The starting design is an antibody Fv set against an XRE family transcriptional regulator from Streptococcus. Every structure and every effect on binding described here comes from computational prediction, not from an experiment.

Target sequence: MTQSHLKELRRAQKLTQEELASRTGISVRTIARYEKDASMLRRAKYDTLKEIAEQLSVTVNDIFT

Starting design: VH: QVQLVQSGAEVKKPGASVKVSCKASGYTFTDYEMNWVRQAPGQGLEWMGEIDPLSGSTYYDEKFQGRVTMTRDTSISTAYMELSRLRSDDTAVYYCARDGGPRDTSFAYWGQGTTVTVSS VL: DIQMTQSPSFLSASVGDRVTITCRASQSISSFLAWYQQKPEKAPKRLIYKASTLDSGVPSRFSGSGSGTEFTLTISSLQPEDFATYYCQQYWSTSDTFGQGTKLEIK

The two are predicted to dock like this:
């Protein structure tokens, strides 16, 4: 039941899922799954999480707290 | 190594339901998404949906919304696909397919297929 | 939905020929494209993912290229065992879609 703030943080940057996907090199499918299922996001490799956080101007910890 | 073994062929009448199983071995079942793809005789491949075995979260193609249910039993590393209100045009081979993980969601491993025949 | 259009639908070629199959997406899919080989009465087998990465155990005569909307699968020297149907798949969007397939027959 772990929550994430990925959707909120993305929307705060005024990015569509497609725009975040383009910036990170992660597919739209994967971004959508990460926003729907926080446990899938927690299993992502750290380099992937770090890239997402950088494109959103946050830390990896900010995504999960 | 990685194996996906599916349940046997099914013959169904229109209006019935079918539940196909896919037993995984050779990897940690909850680390990868399971997908279901079907192929009607002489036709191409059609993606039906996916399940995250860890959470049970699903995503279905719109064509199958309301008729398909994907589930899993993590204690026996098995995924299931149930299709209800069967029609003759649901006659197909049904495959389970495992992805390569978050950075490679194309289908790295496939089950052997399960033939479902829907006839009066 | 992203439409995937393969060409040609059917291809007849001789052993030793260079064969090229194309796949066009209705909108950009970046490099999120895979190629599959399917022999009669068998499950598909992945050949290439991420447009150009050869899967383990796949012969080097297979190669993939492209990004955005246009992609190719090339077999540099066709072998008898390459008789099969080939499918492309986009895995960029939330729904996967496959091309309609290219049936490769040996002359």
């Amino acid at each position: 039941m772990t929550q994430s703030h990925l959707k909120e943080l993305r929307r705060a940057q005024k990015l569509t899922q497609e725009e975040l996907a383009s910036r990170t090199g992660i597919s739209v499918r994967t971004i959508a799954r990460y926003e729907k299922d926080a446990s899938m996001l927690r299993r992502a490799k750290y380099d992937t999480l770090k890239e997402i956080a950088e494109q959103l101007s946050v830390t990896v910890n900010d995504i999960f707290t | 190594q990685v194996q996906l073994v599916q349940s046997g062929a099914e013959v169904k009448k229109p209006g019935a339901s079918v539940k196909v199983s896919c037993k995984a071995s050779g990897y940690t079942f909850t680390d990868y998404e399971m997908n279901w793809v079907r192929q009607a005789p002489g036709q191409g491949l059609e993606w039906m949906g996916e399940i995250d075995p860890l959470s049970g979260s699903t995503y279905y193609d719109e064509k199958f919304q309301g008729r398909v249910t994907m589930t899993r039993d993590t204690s026996i590393s098995t995924a299931y696909m149930e299709l209800s209100r069967l029609r003759s045009d649901d006659t197909a081979v049904y495959y389970c397919a495992r992805d390569g993980g978050p950075r490679d969601t194309s289908f790295a491993y496939w089950g052997q297929g399960t033939t479902v025949t829907v006839s009066s | 939905d992203i439409q995937m259009t393969q060409s040609p639908s059917f291809l007849s070629a001789s052993v030793g020929d260079r064969v090229t199959i194309t796949c066009r997406a209705s909108q950009s899919i970046s490099s999120f494209l895979a190629w599959y080989q399917q022999k009669p009465e068998k499950a598909p087998k992945r050949l290439i993912y991420k447009a150009s990465t050869l899967d383990s155990g796949v012969p080097s005569r297979f190669s993939g290229s492209g990004s955005g909307t246009e992609f190719t699968l090339t077999i540099s020297s066709l072998q008898p065992e390459d008789f099969a149907t080939y499918y492309c798949q986009q895995y960029w969007s939330t729904s996967d879609t496959f091309g309609q397939g290219t049936k490769l027959e040996i002359k």

Numbering runs sequentially along each chain. Binder residues carry VH or VL, and all others belong to the target.

The Fv sits over two helical arginines, R29 and R33. VH E50 forms salt bridges with both, VH E33 with R33, and VL D96 with R29. On one side, CDR-H2 reaches K36, D37 and R43. On the other, VL F32 and VL W92 rest against the surface around S27.

Round 1 pairs VH T105L with VL W92Y. The threonine grazes target R29 and T30, while the tryptophan lies against A21, S27 and V28 and makes backbone hydrogen bonds with V28 and R29. The predicted binding verdict: much worse. No reliable pose emerges, and the blame cannot be split between the swaps.

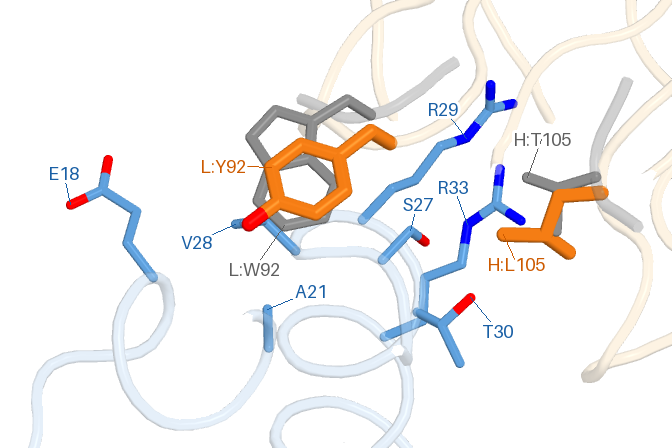
VH T105L and VL W92Y near target A21, S27, V28, R29 and T30, with old side chains gray, new ones orange and target residues blue. Only one of the repeated predictions is pictured each time, with dashes for its possible hydrogen bonds; only those that persist from model to model count as bonds in the text.

Round 2 tries VH T30V, where the threonine's backbone hydrogen-bonds to R43. What this does to predicted binding is essentially nothing. That bond fades to a glancing contact and the VL T94 backbone gains one to R33, perhaps an even trade. The start remains the running best.

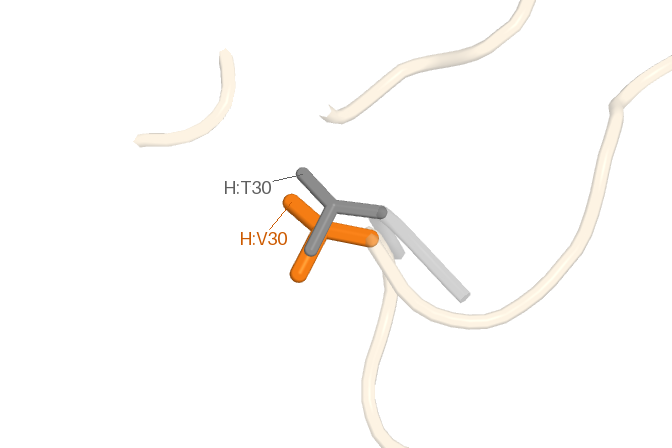
VH T30V, with no target residue close enough to draw.

Round 3 combines VH T58Q and VL T94E. The first threonine bonds to K36 through its backbone, and the second brushes R29 and A32. The variant's predicted affinity decreases. Its placement is too uncertain to show why.

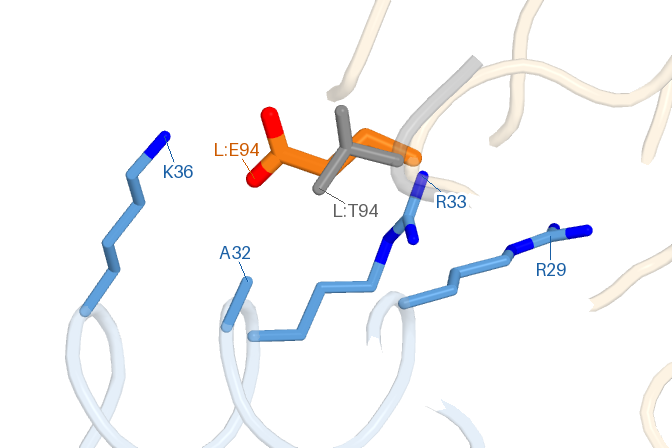
VL T94E beside target R29, A32, R33 and K36.

Round 4 makes VH S55N, replacing a serine that hydrogen-bonds to D37. Bearing this swap, the binder is expected to hold about as strongly as before. Asparagine keeps the D37 bond, suggesting that either small polar group serves, though VH T30 loses its bond to R43. The swap is not kept.

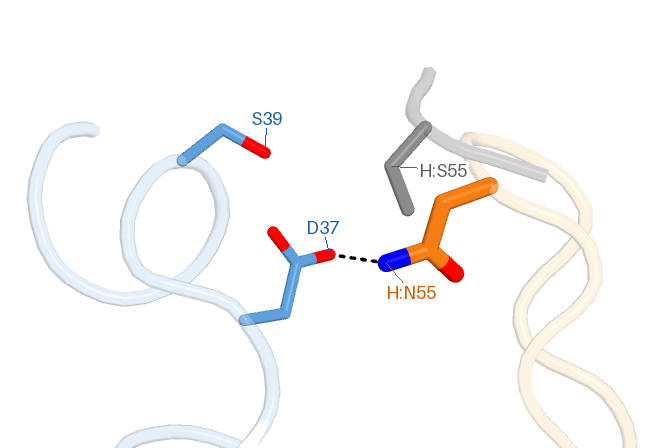
VH S55N beside target D37 and S39.

Round 5 tests VH S55G with VL F32Y, changing that same serine and a ring that rests on I26 and S27. The thing to know about this pair is that it weakens the modelled interaction. Glycine cannot offer D37 a side-chain bond, but without a dependable pose, either swap could be responsible.

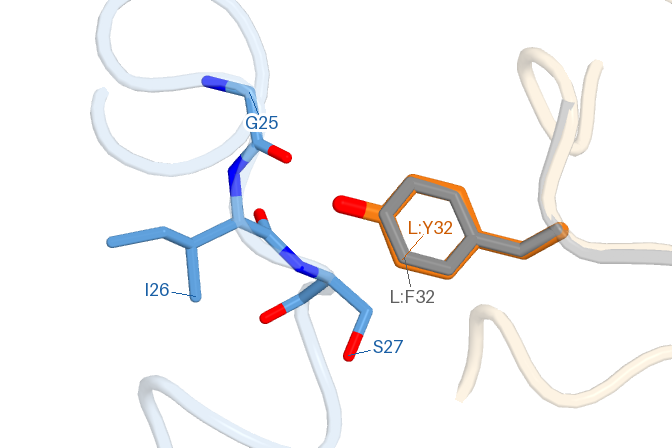
VL F32Y, laid onto the earlier design's pose, near target G25, I26 and S27.

Round 6 makes VL W92M alone, at the tryptophan covering A21, S27 and V28. The computed verdict on binding: worse. The pose is unresolved, but a flexible methionine plausibly cannot replace the broad, flat ring. The start is still the running best.

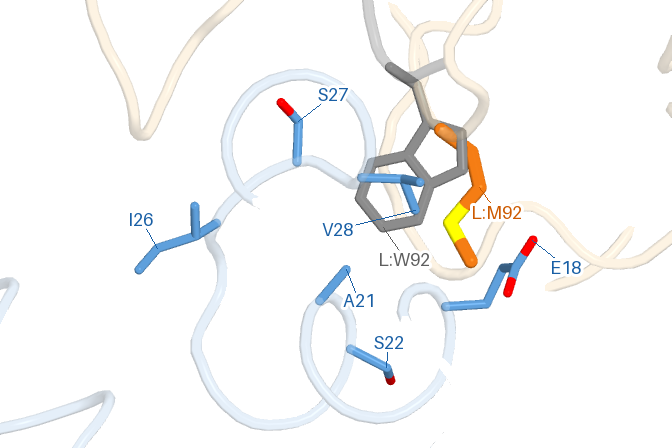
VL W92M near target A21, S27 and V28.

Round 7 brings VH D52N/L54Q. The aspartate forms a salt bridge with R43 but sits close to the like-charged D37, and the leucine leans on R43. What the pair does to predicted binding is improve it, making this the running best. VH N52 hydrogen-bonds to D37, S39 and R43, while VH Q54 only skims S39 and R43. Nearby, VH E33 switches its salt bridge from R33 to R43, and VH S57 meets M1. Relief of the repulsion with D37 is a likely reason, although neither swap is tested alone.

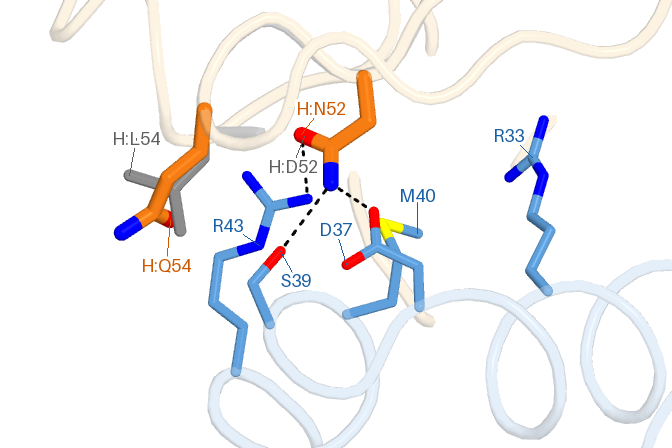
VH D52N/L54Q among target D37, S39, M40 and R43.

Round 8 adds VH S57T and VL S95G. The VH serine touches M1 and D37, while the VL serine has no consistent target contact. Predicted affinity falls. No trustworthy pose is available to explain it, and both swaps are dropped.

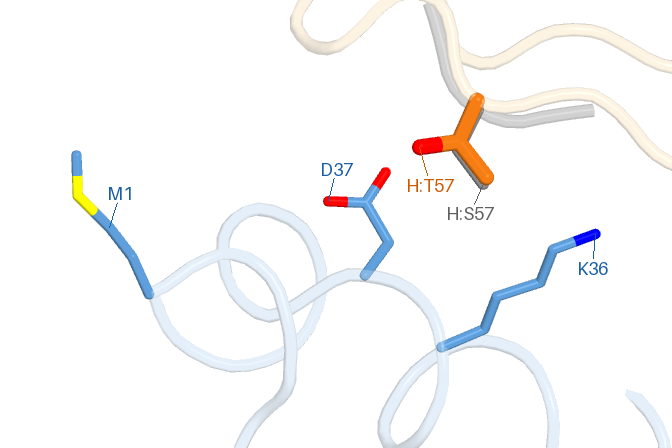
VH S57T near target M1, K36 and D37.

Round 9 tries VH T105A, trimming the threonine that lightly touches target R29 and T30. With this swap, the binder is predicted to bind far less strongly. It finds no clear pose, and such faint contacts do not explain the loss. Threonine may help shape CDR-H3, which would also fit the result for the leucine-bearing pair in round 1.

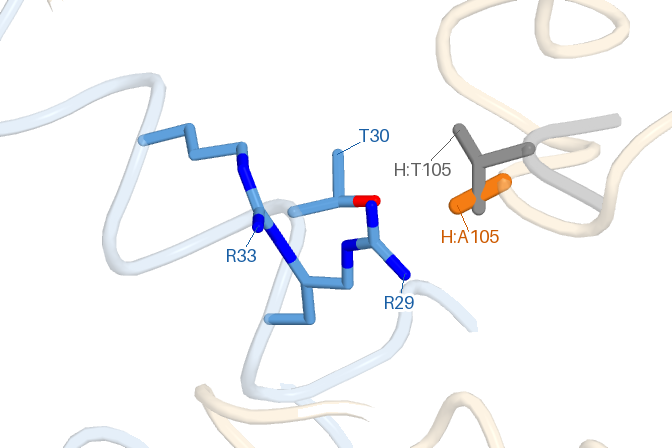
VH T105A beside target R29, T30 and R33.

Round 10 makes VH E33V. In the running best, this glutamate lies against M40 and forms a salt bridge with R43. The thing to know here is that the modelled interaction strengthens, and the swap is carried forward. Valine gives up the salt bridge and keeps the M40 contact. A nonpolar group probably suits the methionine better than a charge that must shed water to sit there.

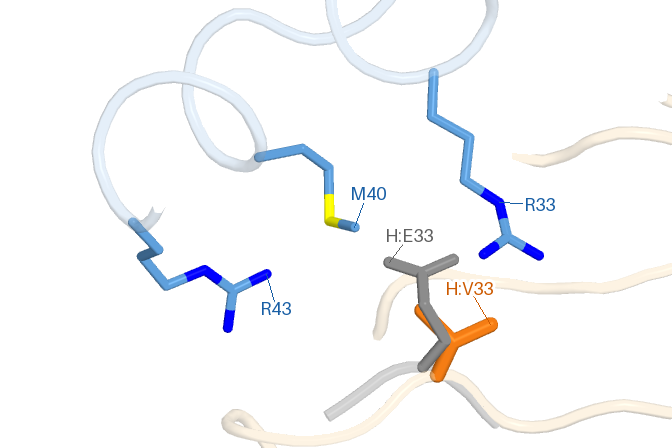
VH E33V near target R33, M40 and R43.

Round 11 tries VL D96V, replacing the aspartate paired with R29. The predicted binding verdict: greatly improved, and a new running best. Valine now presses against R29, which gains a salt bridge with VH D99 and a hydrogen bond to the VH T105 backbone. VH Q54 also bonds to R43. The likely lesson is that R29 benefits from a nonpolar neighbour here while VH satisfies its charge.

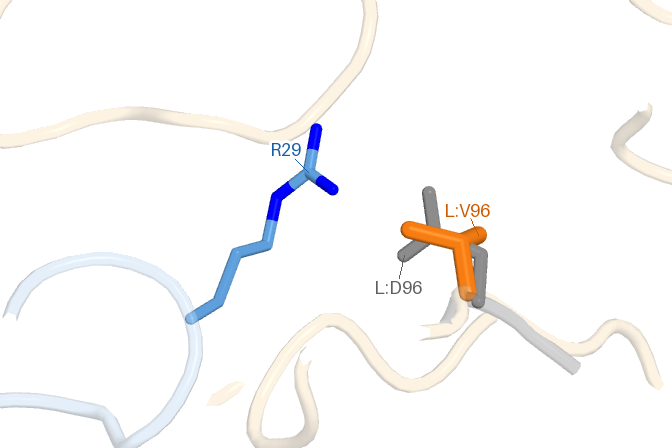
VL D96V beside target R29.

Round 12 makes VH D99Y, at the aspartate that now bridges R29 and R33. What this does to computed binding is reduce it sharply. The pose is uncertain, so lost charge and added bulk are both possible causes.

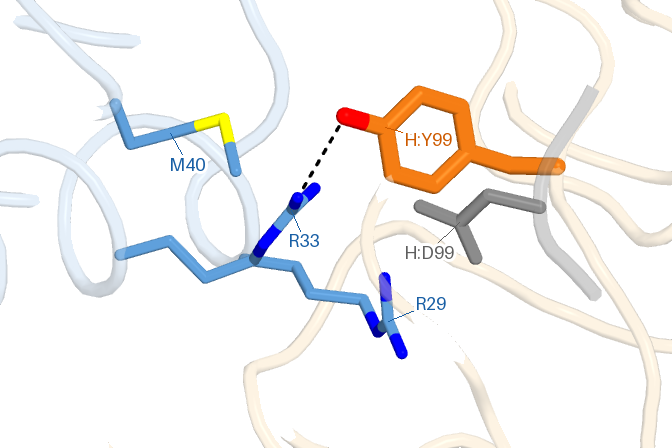
VH D99Y near target R29, R33 and M40.

Round 13 tries VH D99N, exchanging that same bridging aspartate for a neutral group of similar shape. Predicted affinity drops steeply. Asparagine only grazes R29, VH V33 loses its packing against R33, and VH T105 loses its packing against both arginines, though VH Q54 settles against R43. Since size hardly changes, the missing charge is the likely cause.

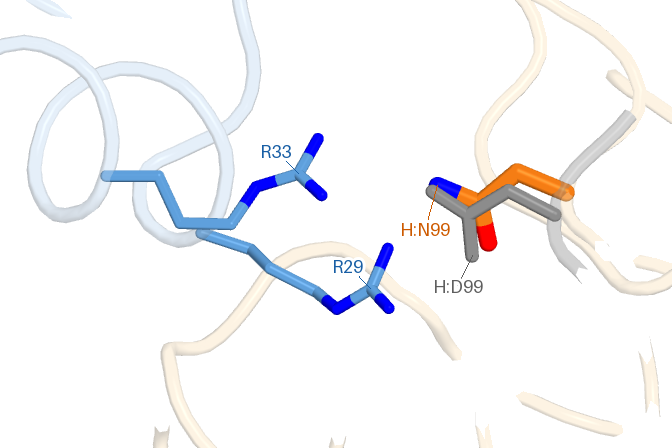
VH D99N beside target R29 and R33.

Round 14 tests VH S57Y, at the serine next to M1 and D37. Bearing tyrosine, the binder is expected to bind with about the same strength. The ring keeps both contacts and adds K36, while VH T58 loses its backbone bond to K36. These changes may cancel, and the running best stays.

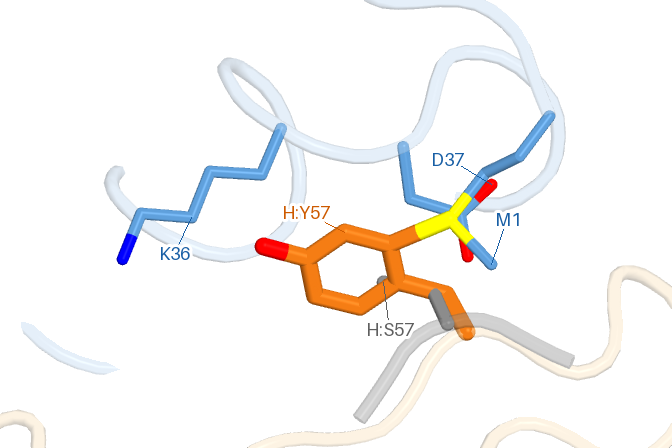
VH S57Y near target M1, K36 and D37.

Round 15 introduces VH V33F/D99E. The valine rests on R33 and M40, and the aspartate pairs with R29 and R33. The thing to know is that the predicted interaction is about level, so the pair is not kept. Both new residues retain those partners. CDR-H3 gains contacts with target I26 and T30, and VL T94 with R29, while CDR-H2 loses some with D37 and S39. Larger side chains seem tolerable together when their chemical character is preserved.

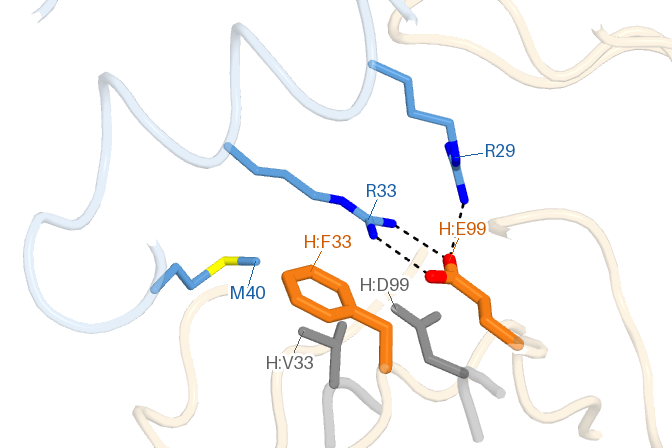
VH V33F/D99E among target R29, R33 and M40.

Round 16 combines VH V33G and VL F32W, changing the valine against R33 and M40 and the phenylalanine against S27. The computed binding verdict: much worse. Tryptophan reaches I26 as well as S27, but glycine leaves M40 and scarcely meets R33. R29 loses its salt bridge to VH D99 and its bond to the VH T105 backbone, and VH S57 comes off D37. Removing the valine may loosen the arginine site, though the larger ring could also contribute.

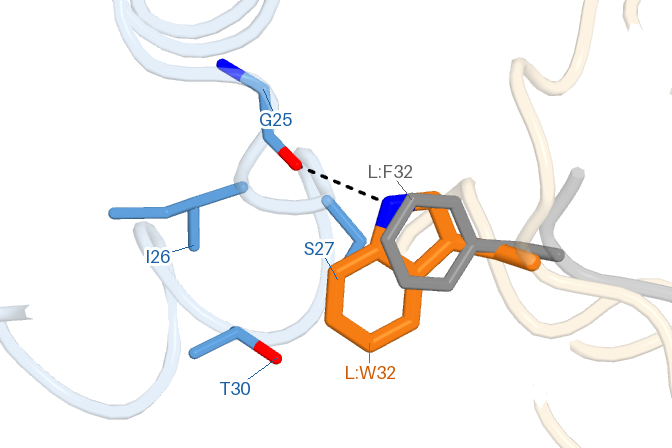
VL F32W near target G25, I26, S27 and T30.

The best design overall is the one from round 11, carrying VH E33V/D52N/L54Q and VL D96V. It is predicted to bind far better than the start, with a confidently modelled interface.

Final design: VH: QVQLVQSGAEVKKPGASVKVSCKASGYTFTDYVMNWVRQAPGQGLEWMGEINPQSGSTYYDEKFQGRVTMTRDTSISTAYMELSRLRSDDTAVYYCARDGGPRDTSFAYWGQGTTVTVSS VL: DIQMTQSPSFLSASVGDRVTITCRASQSISSFLAWYQQKPEKAPKRLIYKASTLDSGVPSRFSGSGSGTEFTLTISSLQPEDFATYYCQQYWSTSVTFGQGTKLEIK

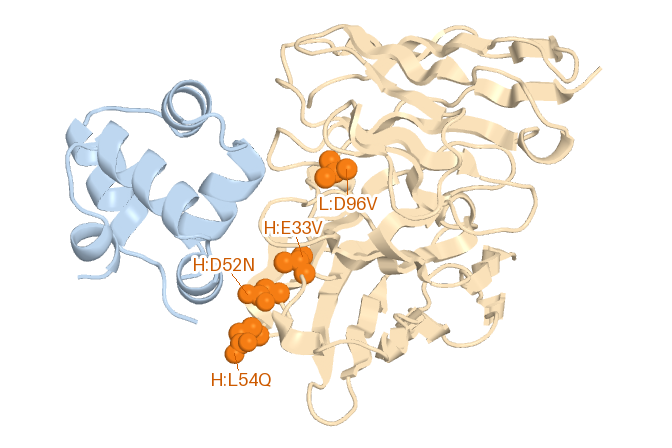
The whole final complex, with the target pale blue, the binder pale orange and side chains that differ from the start as orange spheres.

The predictions favor a binder built around target R29 and R33. Acids at VH 50 and VH 99 pair with both, VH N35 and VH T105 hydrogen-bond to R29, and nonpolar side chains at VH 33 and VL 96 supply packing. Facing D37, S39 and R43, they favor neutral hydrogen-bonding groups at VH 52, VH 54 and VH 55. Over A21, S27 and V28, they favor tryptophan at VL 92. VH 30 and VH 57 show some latitude.

They argue against neutralizing VH 99, replacing VH T105 or shrinking VL W92, and less certainly against glycine at VH 33 or an acid beside D37. Even on this arginine-rich surface, acids need the right placement: at VH 33 and VL 96, valine is predicted to do better than a salt bridge.